Client: The target is an ArnR1-like winged helix-turn-helix domain-containing protein from Archaea, with this sequence: MDEGFILANKFRRVIFDELVSGETDIKRIWKKNRMIPRVAQRIIDEFISGGIVEKKGNTYVFTEEGKKLVETIGK

The starting nanobody, numbered sequentially along its chain, is: QLQLVESGGGLVQAGGSLRLSCTASGSFDEAGWFRQGPGKEREFVASILRSGGSTYYVDSVKGRFTISRDNAKNTLYLQMNSLKSEDTAVYYCAATQSNDADMANHWGKGTRVTVSS

Structure prediction before any mutation:
Amino acid sequence: MDEGFILANKFRRVIFDELVSGETDIKRIWKKNRMIPRVAQRIIDEFISGGIVEKKGNTYVFTEEGKKLVETIGK
Amino acid sequence: QLQLVESGGGLVQAGGSLRLSCTASGSFDEAGWFRQGPGKEREFVASILRSGGSTYYVDSVKGRFTISRDNAKNTLYLQMNSLKSEDTAVYYCAATQSNDADMANHWGKGTRVTVSS
Repeated sequence: MDEGFILANKFRRVIFDELVSGETDIKRIWKKNRMIPRVAQRIIDEFISGGIVEKKGNTYVFTEEGKKLVETIGK
Repeated sequence: QLQLVESGGGLVQAGGSLRLSCTASGSFDEAGWFRQGPGKEREFVASILRSGGSTYYVDSVKGRFTISRDNAKNTLYLQMNSLKSEDTAVYYCAATQSNDADMANHWGKGTRVTVSS
């Protein structure tokens, strides 16, 4: 999964930025950002399939590949 | 581009029922209802898949509200039963389209629901 995929879509960027900020709870993300929950879940599933996010229990965190992408996209 | 128009709001006594409708100018993918009560932020209420099968509700409305859709009419519904005063809000329809690069919800103008005690 590359930088262009995330930046091409505003909700992908929003969820990515929330995870960078340390948020791990998808419910808090879609409530704060007034997203339809299924849309938020679809994007998190894309990040999992793309290898940049993993589910740990009830939380979502960056993989090692995801952490490298965070450095590329910025802070 | 996608236009959404809500209808069906009104004044109802606690324990009563209302059915909201949202008519879209074209087809849409995921859709849902949000509401904004007096002095509150707009909050999620219910959502539904394009297929109509998978629904999701905020806990405070489970068992009382039912979301449905009629794709032939490009219309989304919210059946609200056992209404409580805390359900008083402006109700907004929201929908997404898969090819929308912005991914922002398309919003209706809202329809007001007032539940009197």

Consultant: All the structures and binding effects discussed here are computer predictions rather than measurements.

Client: What does Y56R do in the nanobody?

Consultant: It ranks worse than the starting design, which remains our baseline, the best design so far. Neither version has a reliably modelled position on the target, so contacts cannot explain the drop.

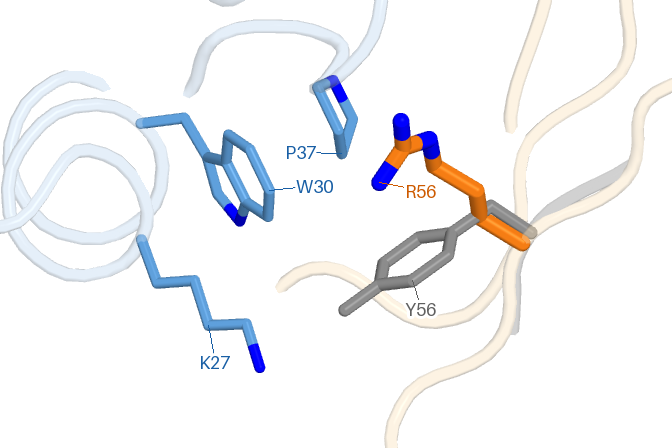
Y56R is shown with the old side chain in gray, the new one in orange, and target Lys27, Trp30 and Pro37 in blue. In every panel, a dashed line is a polar contact in that particular model; the text goes by what most predictions agree on, which may be fewer bonds.

Client: What about S47N?

Consultant: Predicted affinity falls, so Ser47 stays. A small hydroxyl side chain becomes a larger amide, but the binding geometry is too uncertain with either to say why that matters.

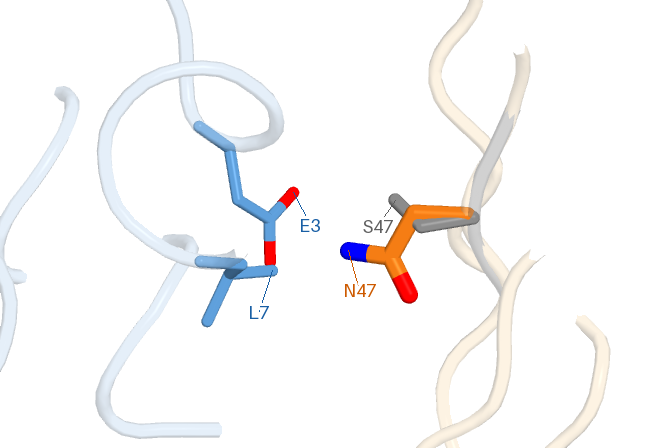
S47N is shown near target Glu3 and Leu7, with the old binder laid onto the new pose.

Client: How does N105L fare?

Consultant: It is predicted to be harmful and is dropped. Leucine replaces a polar amide with hydrocarbon of similar size, though again there is no trustworthy complex to interpret.

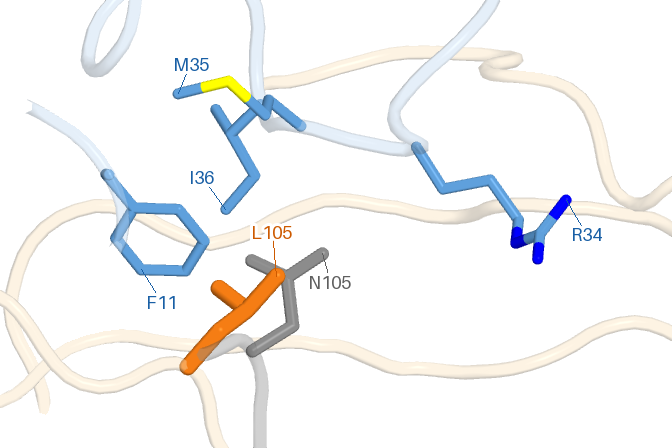
N105L is shown with target Phe11, Arg34, Met35 and Ile36.

Client: And N105S, which keeps that position polar?

Consultant: Computed binding goes down here too, and Asn105 stays. Polarity alone seems insufficient, but the binder's placement is still unresolved.

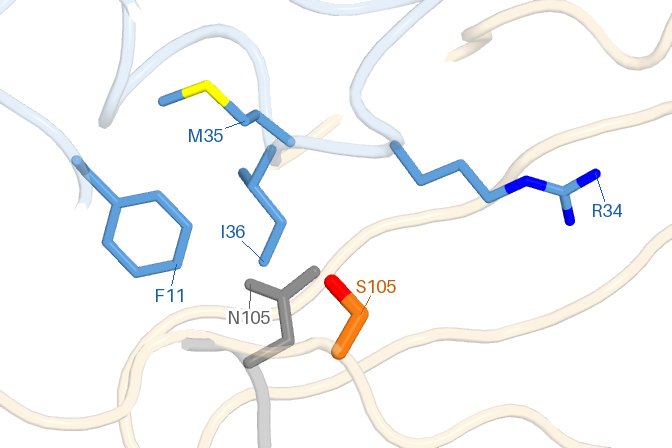
N105S appears beside target Phe11, Arg34, Met35 and Ile36.

Client: What happens with S98W?

Consultant: This variant ranks better and becomes the baseline. The nanobody now takes a well-defined position, with Trp98, in its CDR3 loop, lying against Val39 and Arg42 on a target helix. The broad indole ring probably covers the valine and the arginine's hydrocarbon stem in a way serine cannot.

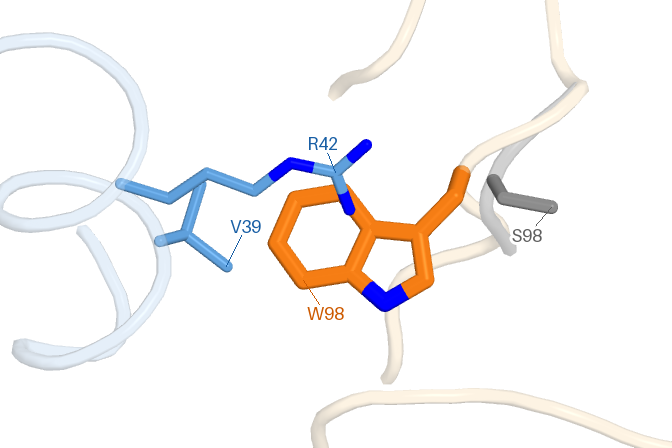
S98W is shown with target Val39 and Arg42.

Client: With Trp98 in place, what does Y56N do?

Consultant: Predicted affinity falls, so Tyr56 is kept. This tyrosine, on the strand following CDR2, rests against target Trp30 and Pro37. Asparagine loses the tryptophan and only grazes the proline, suggesting that a short polar side chain covers this nonpolar patch poorly.

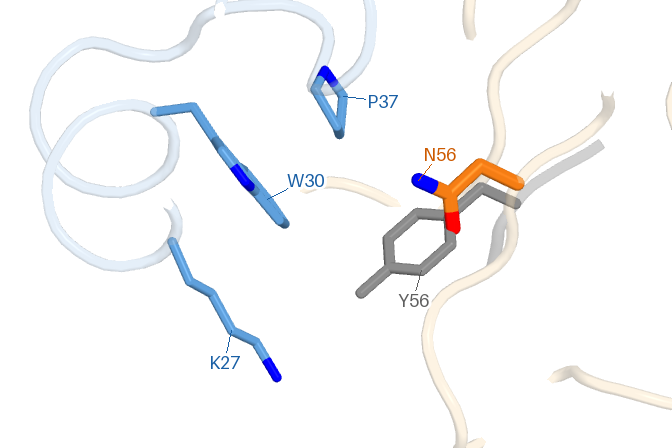
Y56N appears with target Lys27, Trp30 and Pro37.

Client: How does N105L behave on this baseline?

Consultant: It ranks far worse and is discarded. Binder Asn105 sits against target Phe11 and hydrogen-bonds to the backbone of target Arg34, whereas with leucine the complex is no longer reliably placed. The amide probably matters: leucine's side chain cannot make that bond, and the serine tried earlier may be too short.

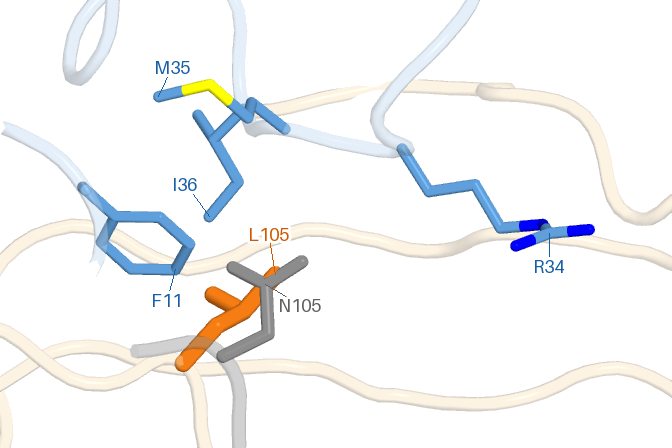
N105L is drawn among target Phe11, Arg34, Met35 and Ile36.

Client: What about T96F, near the start of CDR3?

Consultant: Computed binding goes up, and Phe96 joins the baseline. Threonine contacts target Val39, while phenylalanine reaches both Val39 and Phe11, plausibly filling a hydrophobic space between two target helices. Binder Met103 also gains contact with target Arg12.

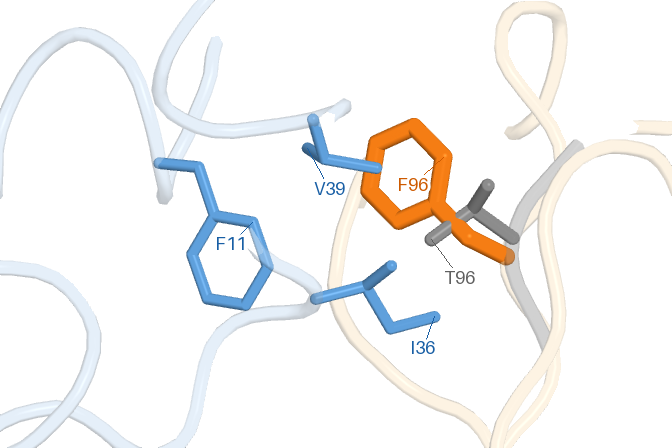
T96F is shown with target Phe11, Ile36 and Val39.

Client: What does A31Y do in CDR1?

Consultant: It ranks about the same, so Ala31 stays. Both side chains merely brush target Ile36, so the ring adds little packing. Neighbouring binder Glu30 gains a salt bridge to target Arg38 but loses contact with Ile36, and binder Met103 loses target Arg12. These shifts may offset one another.

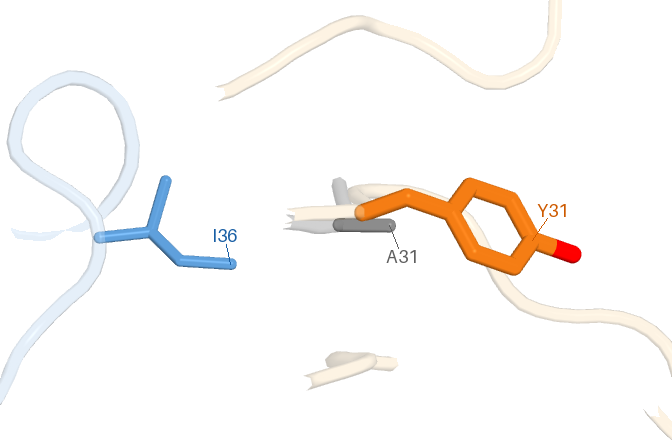
A31Y appears beside target Ile36.

Client: And L49S, in CDR2?

Consultant: Predicted affinity rises, and Ser49 is carried forward. Leucine and serine both touch target Arg38, but with serine, binder Glu30 forms a salt bridge to that arginine and binder Ser54 settles against it. The smaller, polar residue probably leaves room for the charged group to reach these partners.

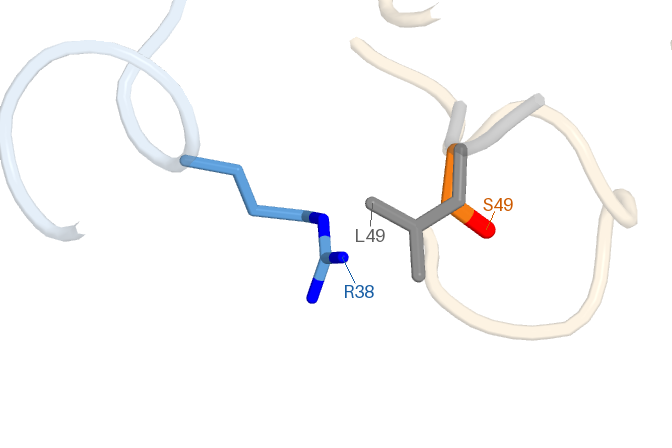
L49S is shown with target Arg38.

Client: How does Y56M compare?

Consultant: The substitution is predicted to be harmless, with no gain to carry forward. Methionine keeps the tyrosine's contacts with target Trp30 and Pro37, so a sizeable nonpolar side chain appears sufficient even without a ring.

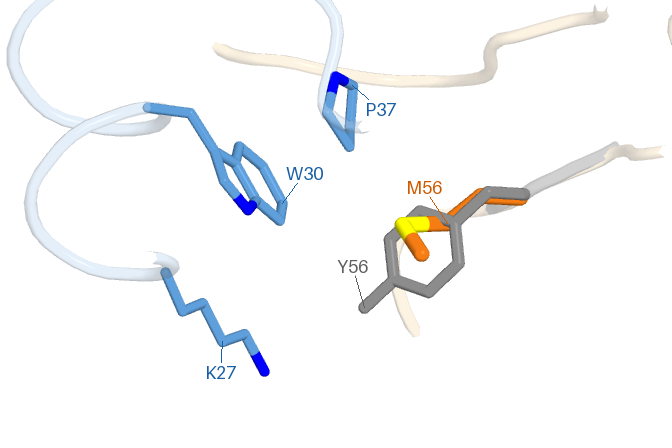
Y56M is drawn with target Lys27, Trp30 and Pro37.

Client: What about D102Q, in CDR3?

Consultant: Computed binding hardly moves, and Asp102 stays. Its backbone hydrogen-bonds to the backbone of target Lys10, whereas glutamine makes only glancing contact with that residue. Neither this bond nor the negative charge seems essential.

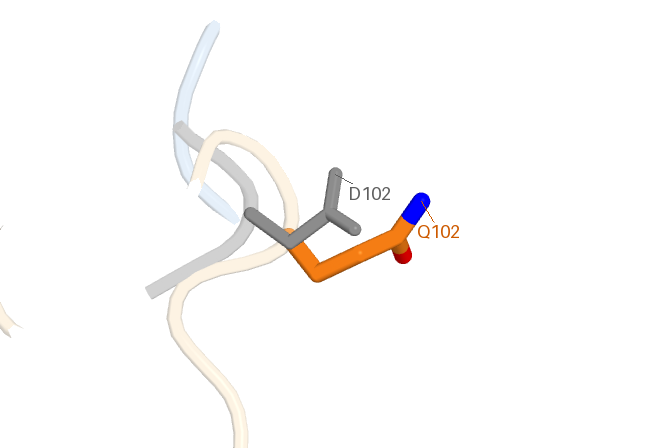
D102Q is shown with no target residue close enough to be drawn.

Client: What does S54E do?

Consultant: Predicted affinity is essentially unchanged, so the baseline keeps Ser54. Glutamate retains the contact with target Arg38 and adds a salt bridge to it. Since binder Glu30 already pairs with that arginine, another acid may only repay the cost of shedding its water.

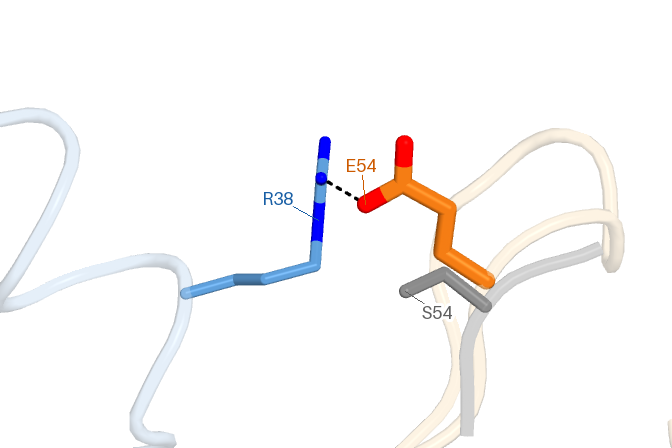
S54E appears beside target Arg38.

Client: And Y56F?

Consultant: It ranks level with the baseline and is not adopted. Phenylalanine lies against target Trp30 and Pro37 as tyrosine does, so the hydroxyl looks dispensable. A need for nonpolar surface would explain why phenylalanine and methionine are tolerated while asparagine and arginine rank worse.

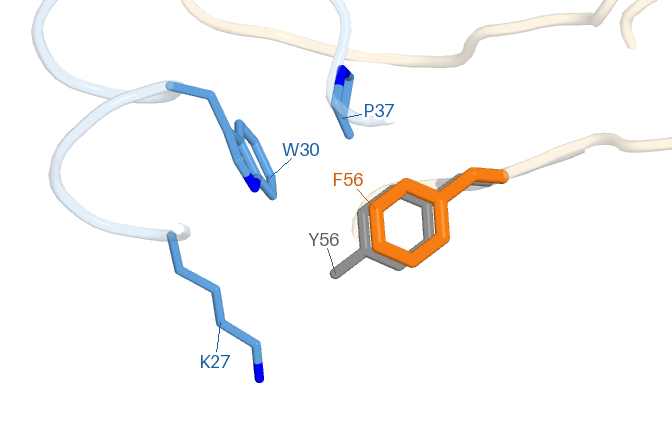
Y56F is shown with target Lys27, Trp30 and Pro37.

Client: How does A101E fare?

Consultant: It is predicted to be neutral, and Ala101 stays. Alanine skims target Ala8 and Asn9, while glutamate finds no lasting partner. The backbone bond between binder Asp102 and target Lys10 also disappears, again suggesting that this part of CDR3 contributes little.

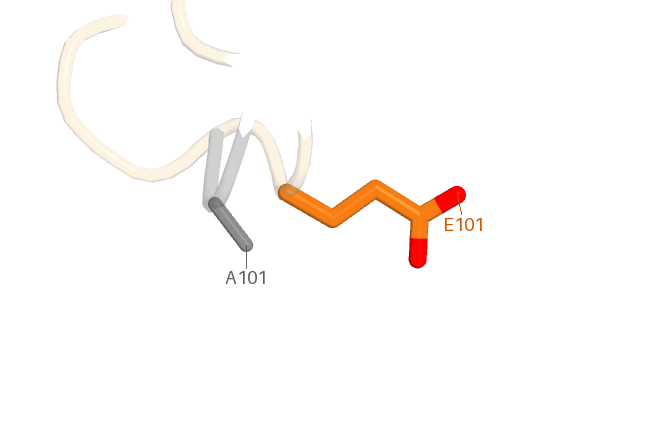
A101E is shown without target residues, as none is near enough.

Client: What happens with M103L?

Consultant: Computed binding holds about steady, and Met103 is retained. Methionine contacts target Asn9 and Ile43, and its backbone hydrogen-bonds to that of target Phe11. Leucine keeps only the Asn9 contact. The contacts do not explain why these losses cost so little.

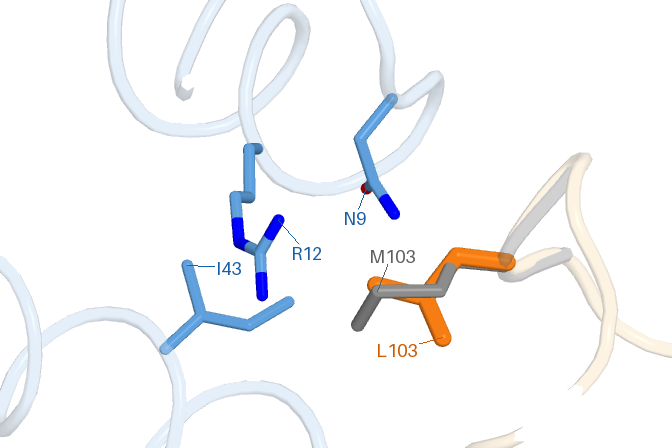
M103L is drawn with target Asn9, Arg12 and Ile43.

Client: What about W98A?

Consultant: Predicted affinity falls sharply, so Trp98 stays. Alanine gives up the packing against target Val39 and Arg42 and holds no stable contact of its own. Binder Glu30 gains a salt bridge to target Arg42, but that does not compensate. Like the original serine, alanine is probably too small to cover this surface.

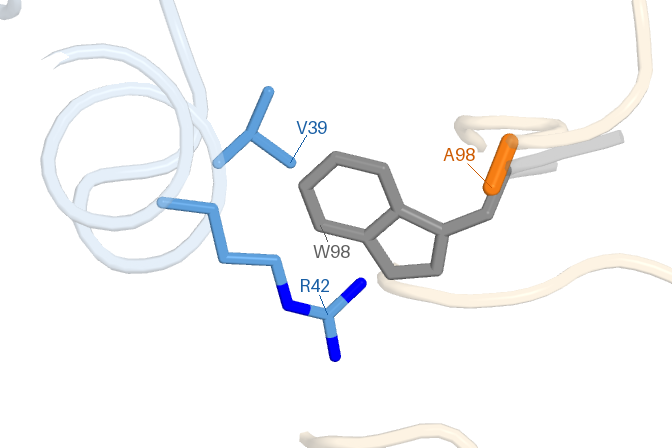
W98A appears with target Val39 and Arg42.

Client: And S47T, just before CDR2?

Consultant: This variant ranks worse and is set aside. Serine lightly touches target Ile36 and Pro37. Threonine rests more firmly on Pro37, but binder Ser54 loses its contact with target Arg38. The extra methyl group may crowd a tight spot, which would also fit the earlier drop with the larger asparagine.

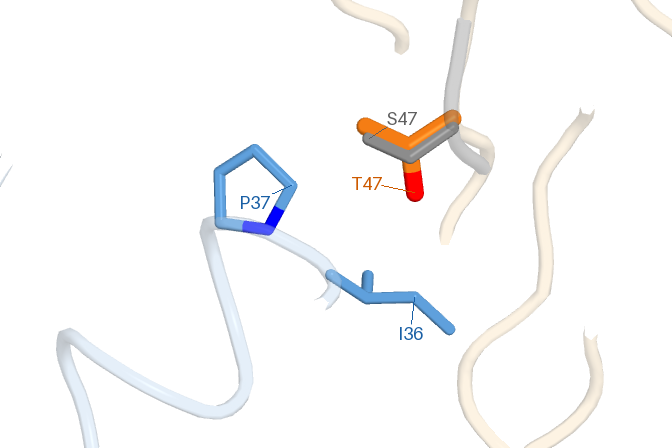
S47T is shown with target Ile36 and Pro37.

Client: Which design ranks best overall?

Consultant: The one carrying L49S, T96F and S98W, which ranks far better than the start and has a confidently predicted interface. Its sequence is: QLQLVESGGGLVQAGGSLRLSCTASGSFDEAGWFRQGPGKEREFVASISRSGGSTYYVDSVKGRFTISRDNAKNTLYLQMNSLKSEDTAVYYCAAFQWNDADMANHWGKGTRVTVSS

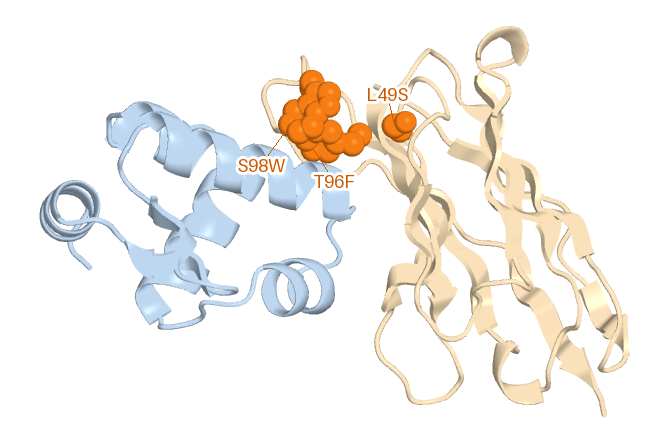
The whole final complex is shown with the target in pale blue, the binder in pale orange, and side chains that differ from the start as orange spheres.

Client: So what does this target want from a binder?

Consultant: The predictions favor large aromatic side chains in CDR3, with Trp98 against target Val39 and Arg42, and Phe96 spanning target Phe11 and Val39. They also favor Asn105, which contacts target Phe11 and bonds to the backbone of target Arg34. Binder position 56 needs substantial nonpolar surface over target Trp30 and Pro37, supplied about equally well by tyrosine, phenylalanine or methionine. Near target Pro37 and Arg38, small serines are preferred at binder positions 47 and 49, with binder Glu30 providing the opposite charge to the arginine.

The modelled interface also uses the nanobody framework. Binder Phe34, Glu41, Arg42 and Trp107 gather around target Arg34, with Glu41 forming a salt bridge, and binder Phe44 meets target Trp30 and Pro37. No variant tests their importance.

The predictions argue against shrinking Trp98, replacing Asn105 with leucine or serine, putting asparagine or arginine at position 56, or enlarging Ser47. Extra bulk at binder position 31, added acids at 54 or 101, and the substitutions tried at 102 and 103 bring no expected gain in affinity.